The target is an anti-sigma regulatory factor (Ser/Thr protein kinase) from Streptomonospora, possibly a single domain of it.

Target sequence: MTVGRLPRKQTSPTQQVSDEGESYVAKGSLSLPRRIPSTPLGRHSVLFGHEPDQISAARSWAWRTSGLGYDHADSLLLVLSELHTNAIRHTASGLPGGTVRIDLERLPDRGLRVSVTDQGPRPGAATTVPTPASADLFTDLVTEESGRGLDLVASLSRDWGWHRDDSGTGVTVWAEFDRP

Starting binder: MSLEDAIERAARSGSSLAEVARLIARTPDPKRVRSAYRYFSKRGPNDPARIKFRVAPKLLAKNPELRRRFRELA

Predicted complex (target, then binder):
Amino acid sequence: MTVGRLPRKQTSPTQQVSDEGESYVAKGSLSLPRRIPSTPLGRHSVLFGHEPDQISAARSWAWRTSGLGYDHADSLLLVLSELHTNAIRHTASGLPGGTVRIDLERLPDRGLRVSVTDQGPRPGAATTVPTPASADLFTDLVTEESGRGLDLVASLSRDWGWHRDDSGTGVTVWAEFDRP
Amino acid sequence: MSLEDAIERAARSGSSLAEVARLIARTPDPKRVRSAYRYFSKRGPNDPARIKFRVAPKLLAKNPELRRRFRELA
């Protein structure tokens, strides 16, 4: 069930289609990053593009949205970037036209959850699920090319997990953090 | 390579967390590690070098075996 697909609050617009017909203007195209209207309350969602500079944009957005002070955001931002990088490197999200959805949610216990949703395996790739490569954090850190940083995620978060996206093709990986 | 040179490389966002953790684990003088921590703490929260240099000491403190293994890495 995809809650993030609820109707967007504003659409202005039905004005459009001009008589120039063959214009190269892309109708309905939206730039990225793009905020997505969110339900439930306290959940903030943004869709990011496939380019590497989107990773730093996501950190900036997550920090501002989290309300965490300068001294309390480092673990969340590092984990976010690890999960975001995994989506770009290992899934269709990293291909031209690909997107990554990132959600930040305030929890009833005053915790924060960050979630990264990818677009599923690249054409021809085997379906994979987020599994820690080993119980060995050292190996996870030193083998960044093949590792997914999930032992690091486990070390820096109070809890983490994953589930299949409602579309059936992507995976959402989430991590939770206490607020000071 | 000196800690100051490694700080400069990390400021360009070229160093991985593993490289930063190894550097810190192999730096014998704790005052230099504290200076690096303070130096990077002045950067904005989005800066990847700040994040790595603030997370790595915490990670090593939580995981003493990790510190030993990084010291032994050639």

All structures and outcomes here are computed, so every change in binding is a prediction and not a measurement.

## Mutant D47T, V55P, K62R

In the starting binder, the initial baseline, Asp47 has no stable target contact, Val55 packs against the target's Asp74, Leu78 and Leu156, and Lys62 hydrogen-bonds to the backbone of target Ser155. The calculation strongly disfavors this mutant and finds no reliable pose. Proline probably disturbs the binder's helix 4, although the mutations cannot be separated.

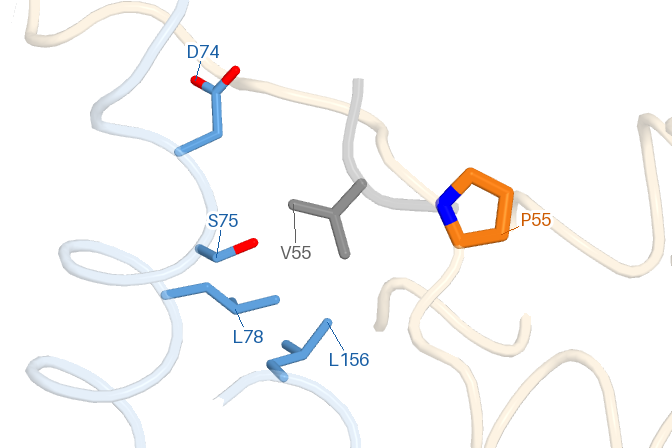
V55P overlaid on the baseline pose near target Asp74, Leu78 and Leu156, with the old side chain gray, the new one orange and target residues blue. Throughout, dashed lines are the polar contacts of just the one model drawn; the text counts only contacts that most of the models share.

## Mutant I51V, L59F, F70S

The binder's Ile51 touches target Leu77 and Leu78, its Leu59 touches Leu152, and its Phe70 rests on Phe138, Leu141 and Val142. A large predicted loss follows, with no dependable placement. Valine and serine remove hydrophobic surface while phenylalanine adds bulk, and any of these could upset the fit.

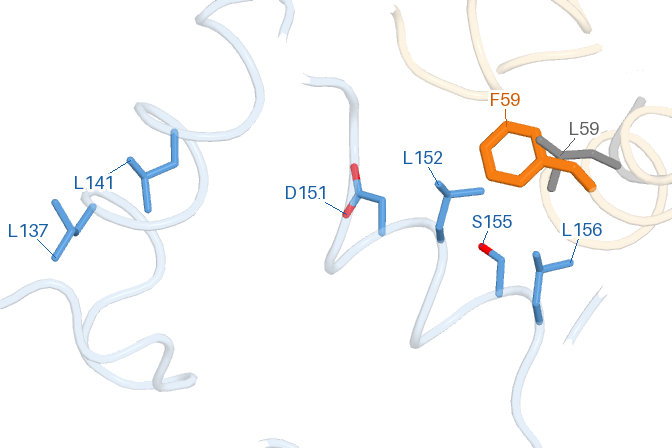
L59F with target Leu137, Leu141, Leu152 and Leu156.

## Mutant F70D

Only binder Phe70 changes, on helix 5 facing the target's Phe138, Leu141 and Val142. Aspartate is heavily disfavored by the calculation, and the pose becomes uncertain. The likely cost is a carboxylate shedding its water against a nonpolar surface that offers nothing in return.

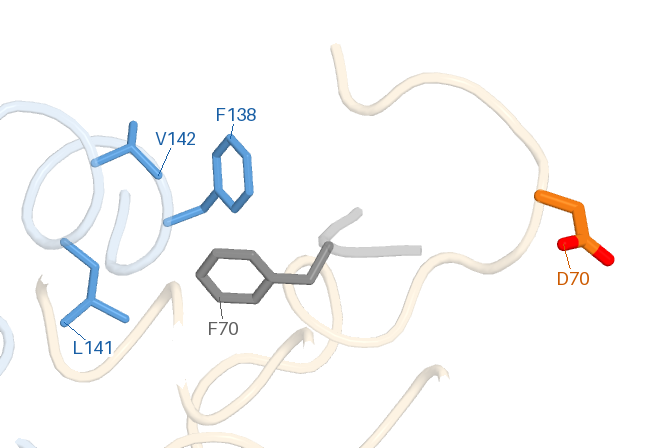
F70D overlaid on the baseline pose beside target Phe138, Leu141 and Val142.

## Mutant F70L

Leucine replaces the same binder ring, which covers target Phe138, Leu141 and Val142. Predicted binding is essentially unchanged, and the baseline stands. Leu70 reaches only Phe138, suggesting that hydrophobic character matters more here than aromaticity or full coverage of the patch.

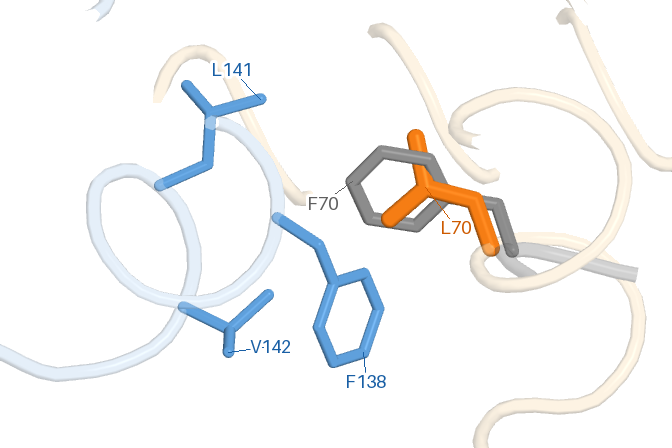
F70L with target Phe138, Leu141 and Val142.

## Mutant V55I, L66N, F70Y

Binder Val55 meets target Asp74, Leu78 and Leu156, while binder Leu66 and Phe70 share the target surface from Leu137 to Val142. The result is a large predicted loss, without a credible complex. Asparagine and the tyrosine hydroxyl bring polarity to a hydrophobic patch, a plausible cause, though crowding by isoleucine may contribute.

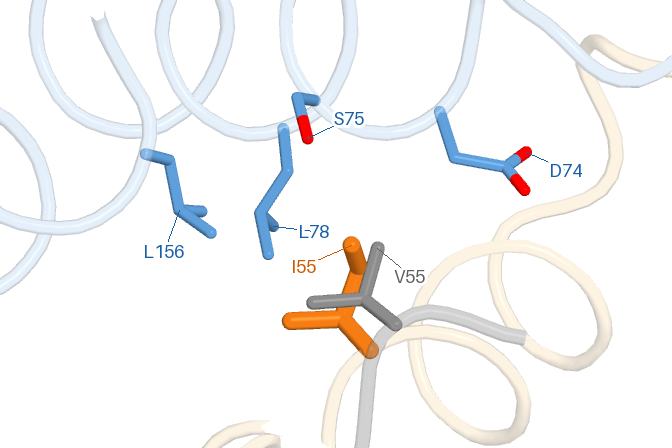
V55I with target Asp74, Leu78 and Leu156.

## Mutant N46E, P48I, A74P

The binder's loop residue Asn46 hydrogen-bonds to target Arg59 and the Ser56 backbone, and packs on Arg59 and Ser60. Binder Pro48 only grazes that arginine, and binder Ala74 makes no lasting contact. The mutant is strongly disfavored, and no pose is well defined. Glutamate lacks asparagine's side-chain hydrogen-bond donor, and replacing Pro48 may loosen the start of helix 4, but neither effect is isolated.

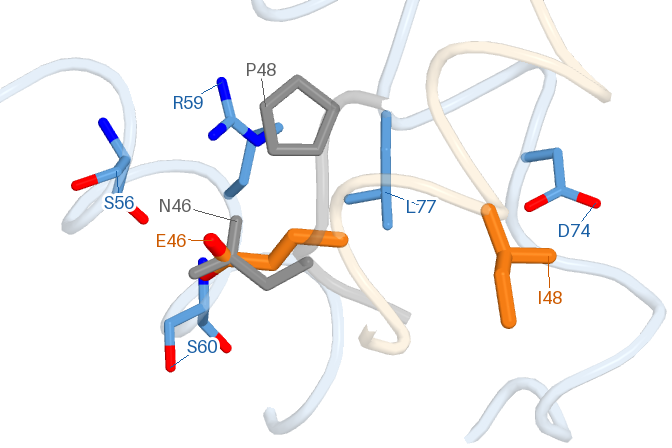
N46E and P48I overlaid on the baseline pose near target Ser56, Arg59 and Ser60.

## Mutant L59K

Binder Leu59, on helix 4, packs against target Leu152. Lysine brings a large predicted loss and leaves the binder without a reliable placement. Its charged tip is probably ill suited to this leucine-rich part of the target.

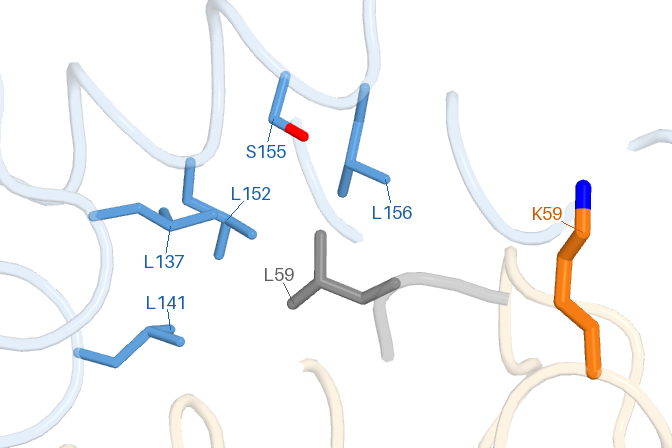
L59K overlaid on the baseline pose among target Leu137, Leu141, Leu152 and Leu156.

## Mutant L17I, P45V, F70H

The binder's Leu17 contacts target Leu78, Leu141 and Leu152, its Pro45 lies against Trp63 and Tyr70, and its Phe70 covers Phe138, Leu141 and Val142. The calculation strongly disfavors the combination and settles on no pose. Altered branching, a less constrained loop and a more polar ring are all possible causes.

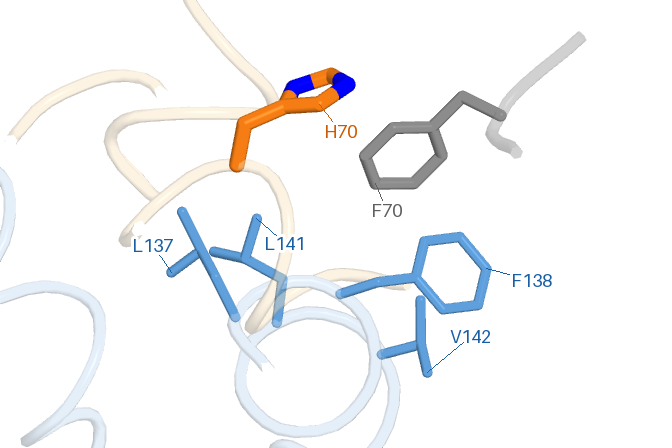
F70H overlaid on the baseline pose beside target Phe138, Leu141 and Val142.

## Mutant L17K

Leu17 projects from the binder's helix 2 toward target Leu78, Leu141 and Leu152. The predicted loss with lysine is large, and no trustworthy complex emerges. A charge among these leucines is presumably costly, and the target's nearby Glu82 and Glu144 do not appear to compensate.

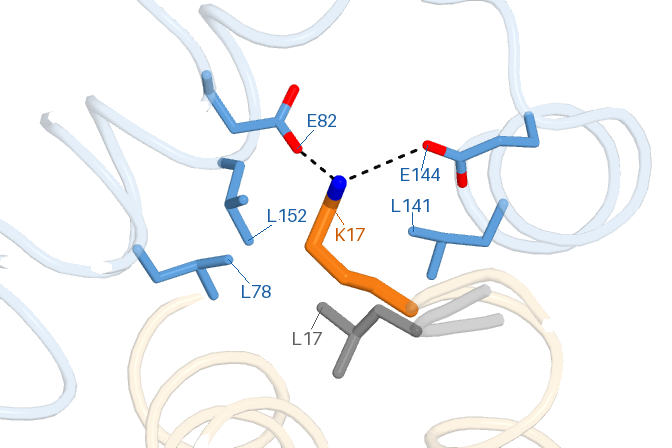
L17K with target Leu78, Glu82, Leu141, Glu144 and Leu152.

## Mutant R50K

Binder Arg50 forms salt bridges with target Asp71 and Asp74, packs on Tyr70 and hydrogen-bonds to its backbone. The calculation is indifferent to lysine, so the baseline is retained. Lys50 keeps only the packing, but binder Ile51 and Arg54 now also touch target Tyr70, and binder Lys58 hydrogen-bonds to the backbone of target Asp71. These additions, with the conserved positive charge, may offset the lost bonds.

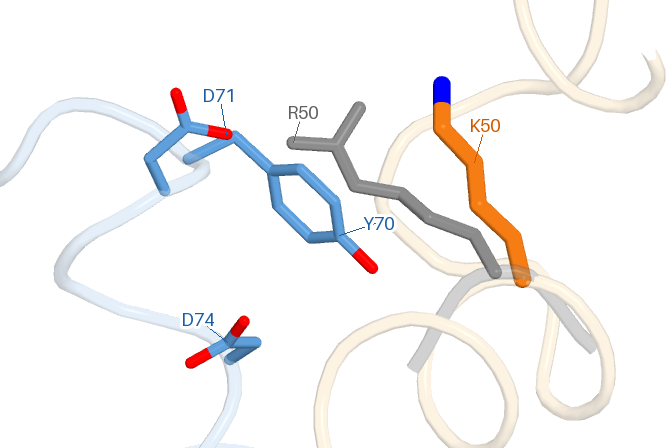
R50K with target Tyr70, Asp71 and Asp74.

## Mutant P48A, R50L, R69Q

Binder Pro48 brushes target Arg59, binder Arg50 engages Tyr70, Asp71 and Asp74, and binder Arg69 pairs with Asp136 while resting on Phe138. This mutant is sharply disfavored and cannot be placed with confidence. Removing positive charge opposite separate acidic sites is a reasonable explanation, although no mutation can be singled out.

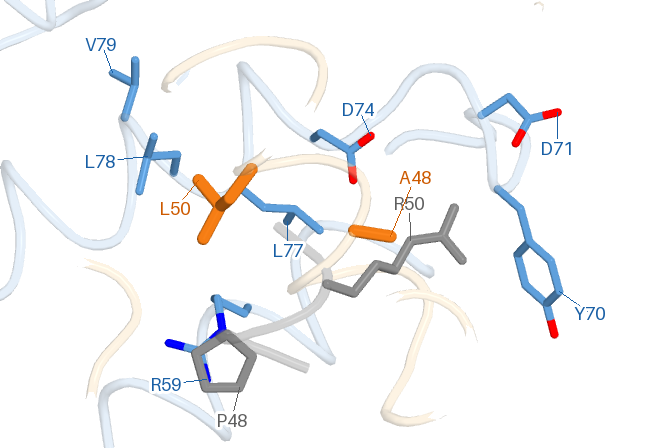
R50L and P48A overlaid on the baseline pose near target Arg59, Tyr70, Asp71 and Asp74.

## Mutant L17F, R43L, F70L

The binder's Leu17 sits against target Leu78, Leu141 and Leu152, its Arg43 has no steady partner on the target, and its Phe70 touches Phe138, Leu141 and Val142. The calculation favors this mutant, which becomes the baseline with all its mutations carried forward.

Phe17 meets the same target leucines, Leu43 makes no stable contact, and Leu70 touches only Phe138. Binder Pro48 now packs on target Arg59, and binder Ile51 on Asp74. Meanwhile binder Ala18 leaves Val142, and binder Asn46 loses its hydrogen bond to the Ser56 backbone and its side-chain bond to Arg59. The larger ring at position 17 may fill its site better, but since only F70L has been tested alone, with no effect, the credit remains unassigned.

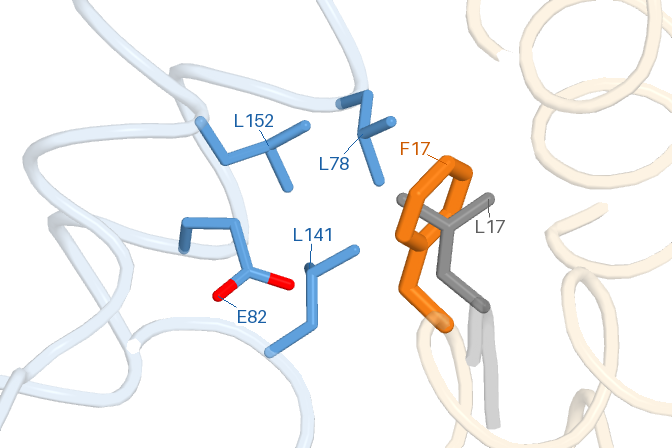
L17F with target Leu78, Leu141 and Leu152.

## Mutant N46K

In the new baseline, binder Asn46 packs on target Arg59 and Ser60, hydrogen-bonding to the former through backbone and to the latter as well. Lysine gives a large predicted loss and no settled pose. A long, positive side chain probably cannot reproduce this compact arrangement and may be repelled by the arginine.

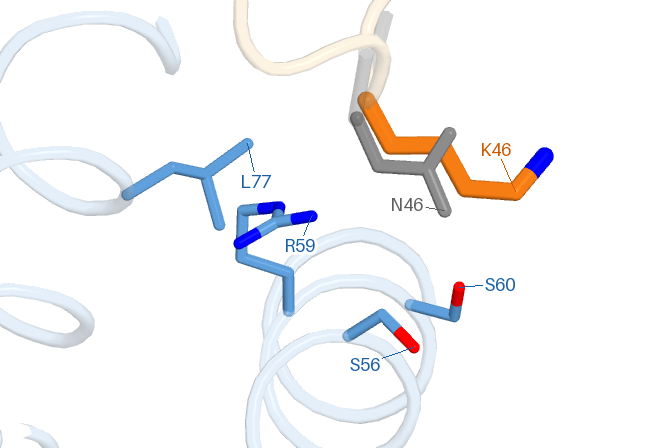
N46K with target Ser56, Arg59 and Ser60.

## Mutant S41F

Ser41 lies in the binder's helix 3 and has no persistent target contact. Phenylalanine is strongly disfavored by the calculation, leaving the pose in doubt. The contacts do not explain this, though a bulky nonpolar ring might disturb the binder's own packing or the adjacent loop.

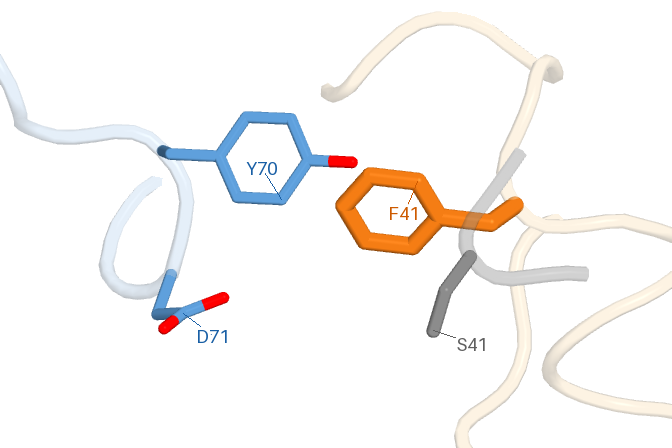
S41F overlaid on the baseline pose near target Tyr70 and Asp71.

## Mutant F17M

Binder Phe17 packs against target Leu78, Leu141 and Leu152. Methionine yields neither a clear predicted gain nor a loss, and phenylalanine stays. Met17 touches only Leu141, and binder Pro48 loses target Arg59, but binder Ala18 regains Val142 and binder Leu59 reaches Leu152 and Leu156. Neighboring residues seem able to make up the packing when position 17 remains hydrophobic.

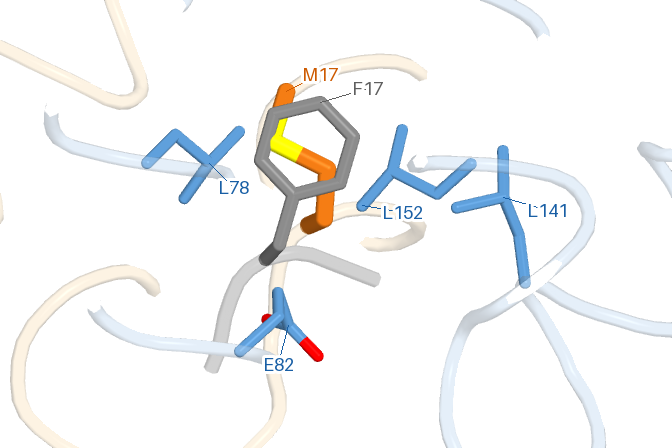
F17M with target Leu78, Leu141 and Leu152.

## Mutant P45K

The binder's Pro45 rests on target Trp63 in this baseline. The substitution produces a large predicted loss, with no convincing pose. Proline offers a compact surface to the indole ring and restrains the loop carrying Asn46, and lysine probably does neither well.

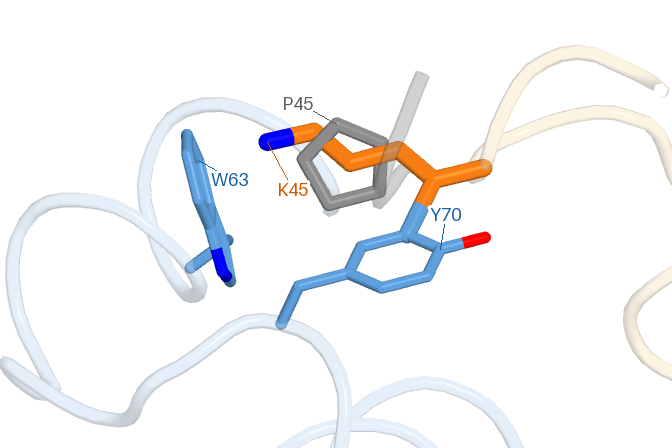
P45K with target Trp63 and Tyr70.

## Mutant L59F

Binder Leu59, which now packs on target Leu137, is mutated alone. The calculation strongly disfavors phenylalanine. The binder shifts, and Phe59 holds no stable target contact. Binder Asn46 loses its hydrogen bond to target Ser60, while binder Pro48 and Ile51 lose their packing on target Arg59 and Asp74, respectively. Together with L59K, this suggests that the position is sensitive to shape as well as charge.

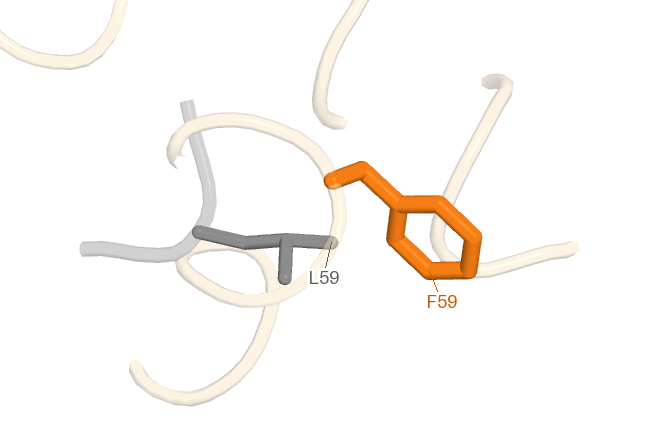
L59F with the baseline binder overlaid on the new pose, where no target residue is near enough to be drawn.

## Mutant S41N

Binder Ser41, without a steady target contact, becomes asparagine. The outcome is a predicted gain, and the mutation joins the baseline. Asn41 makes no stable contact either, so the interface offers no direct explanation. A small polar residue may support the local binder structure in a way that phenylalanine cannot.

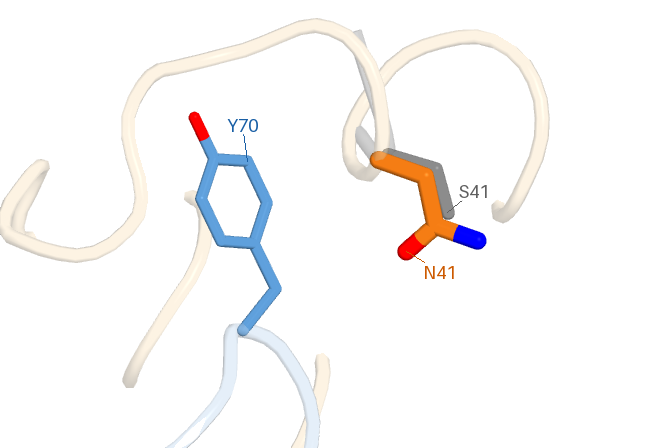
S41N with target Tyr70.

## What the target asks of a binder

The best design carries L17F, S41N, R43L and F70L. It has a confidently modelled interface and shows a large predicted gain over the starting binder.

Final binder: MSLEDAIERAARSGSSFAEVARLIARTPDPKRVRSAYRYFNKLGPNDPARIKFRVAPKLLAKNPELRRRLRELA

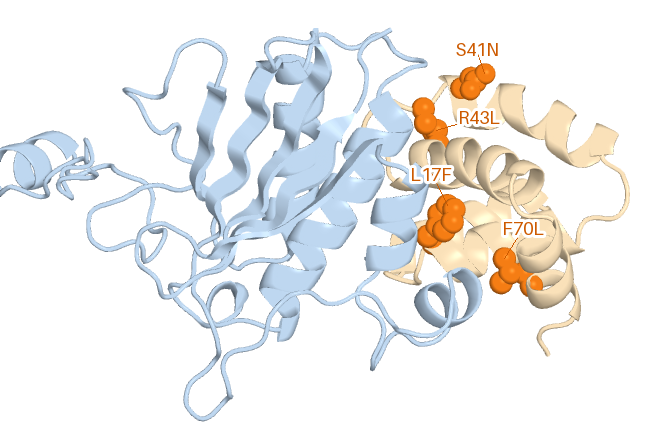
The final complex, with the target pale blue, the binder pale orange and side chains that differ from the start as orange spheres.

The predictions favor nonpolar side chains across the target's hydrophobic surface. Binder position 17 faces Leu78, Leu141 and Leu152 and accepts leucine, phenylalanine or methionine. Binder position 70 meets Phe138 with either phenylalanine or leucine, whereas position 59, near Leu137, is best left as leucine. Binder Ile51 and Val55 cover target Leu78 and its neighbors, and binder Leu66 covers Leu137, Phe138 and Leu141, although these positions were varied only in combination.

Around this surface, the predictions favor complementary polar groups. Binder Arg50 and Arg54 face the acidic site at target Asp71 and Asp74, with lysine tolerated at position 50, and binder Arg69 pairs with Asp136. The binder loop is best served by Pro45 against target Trp63 and Tyr70, and by Asn46 against Arg59 and Ser60. At binder position 41, outside the direct contacts, asparagine is preferred to serine.

The calculation argues against lysine at binder positions 17, 45, 46 and 59, aspartate at 70, and phenylalanine at 41 or 59. With less certainty, because the evidence comes from combined mutations, it also discourages proline within helix 4, polar replacements for Leu66, and removal of the positive charges facing the target's aspartates.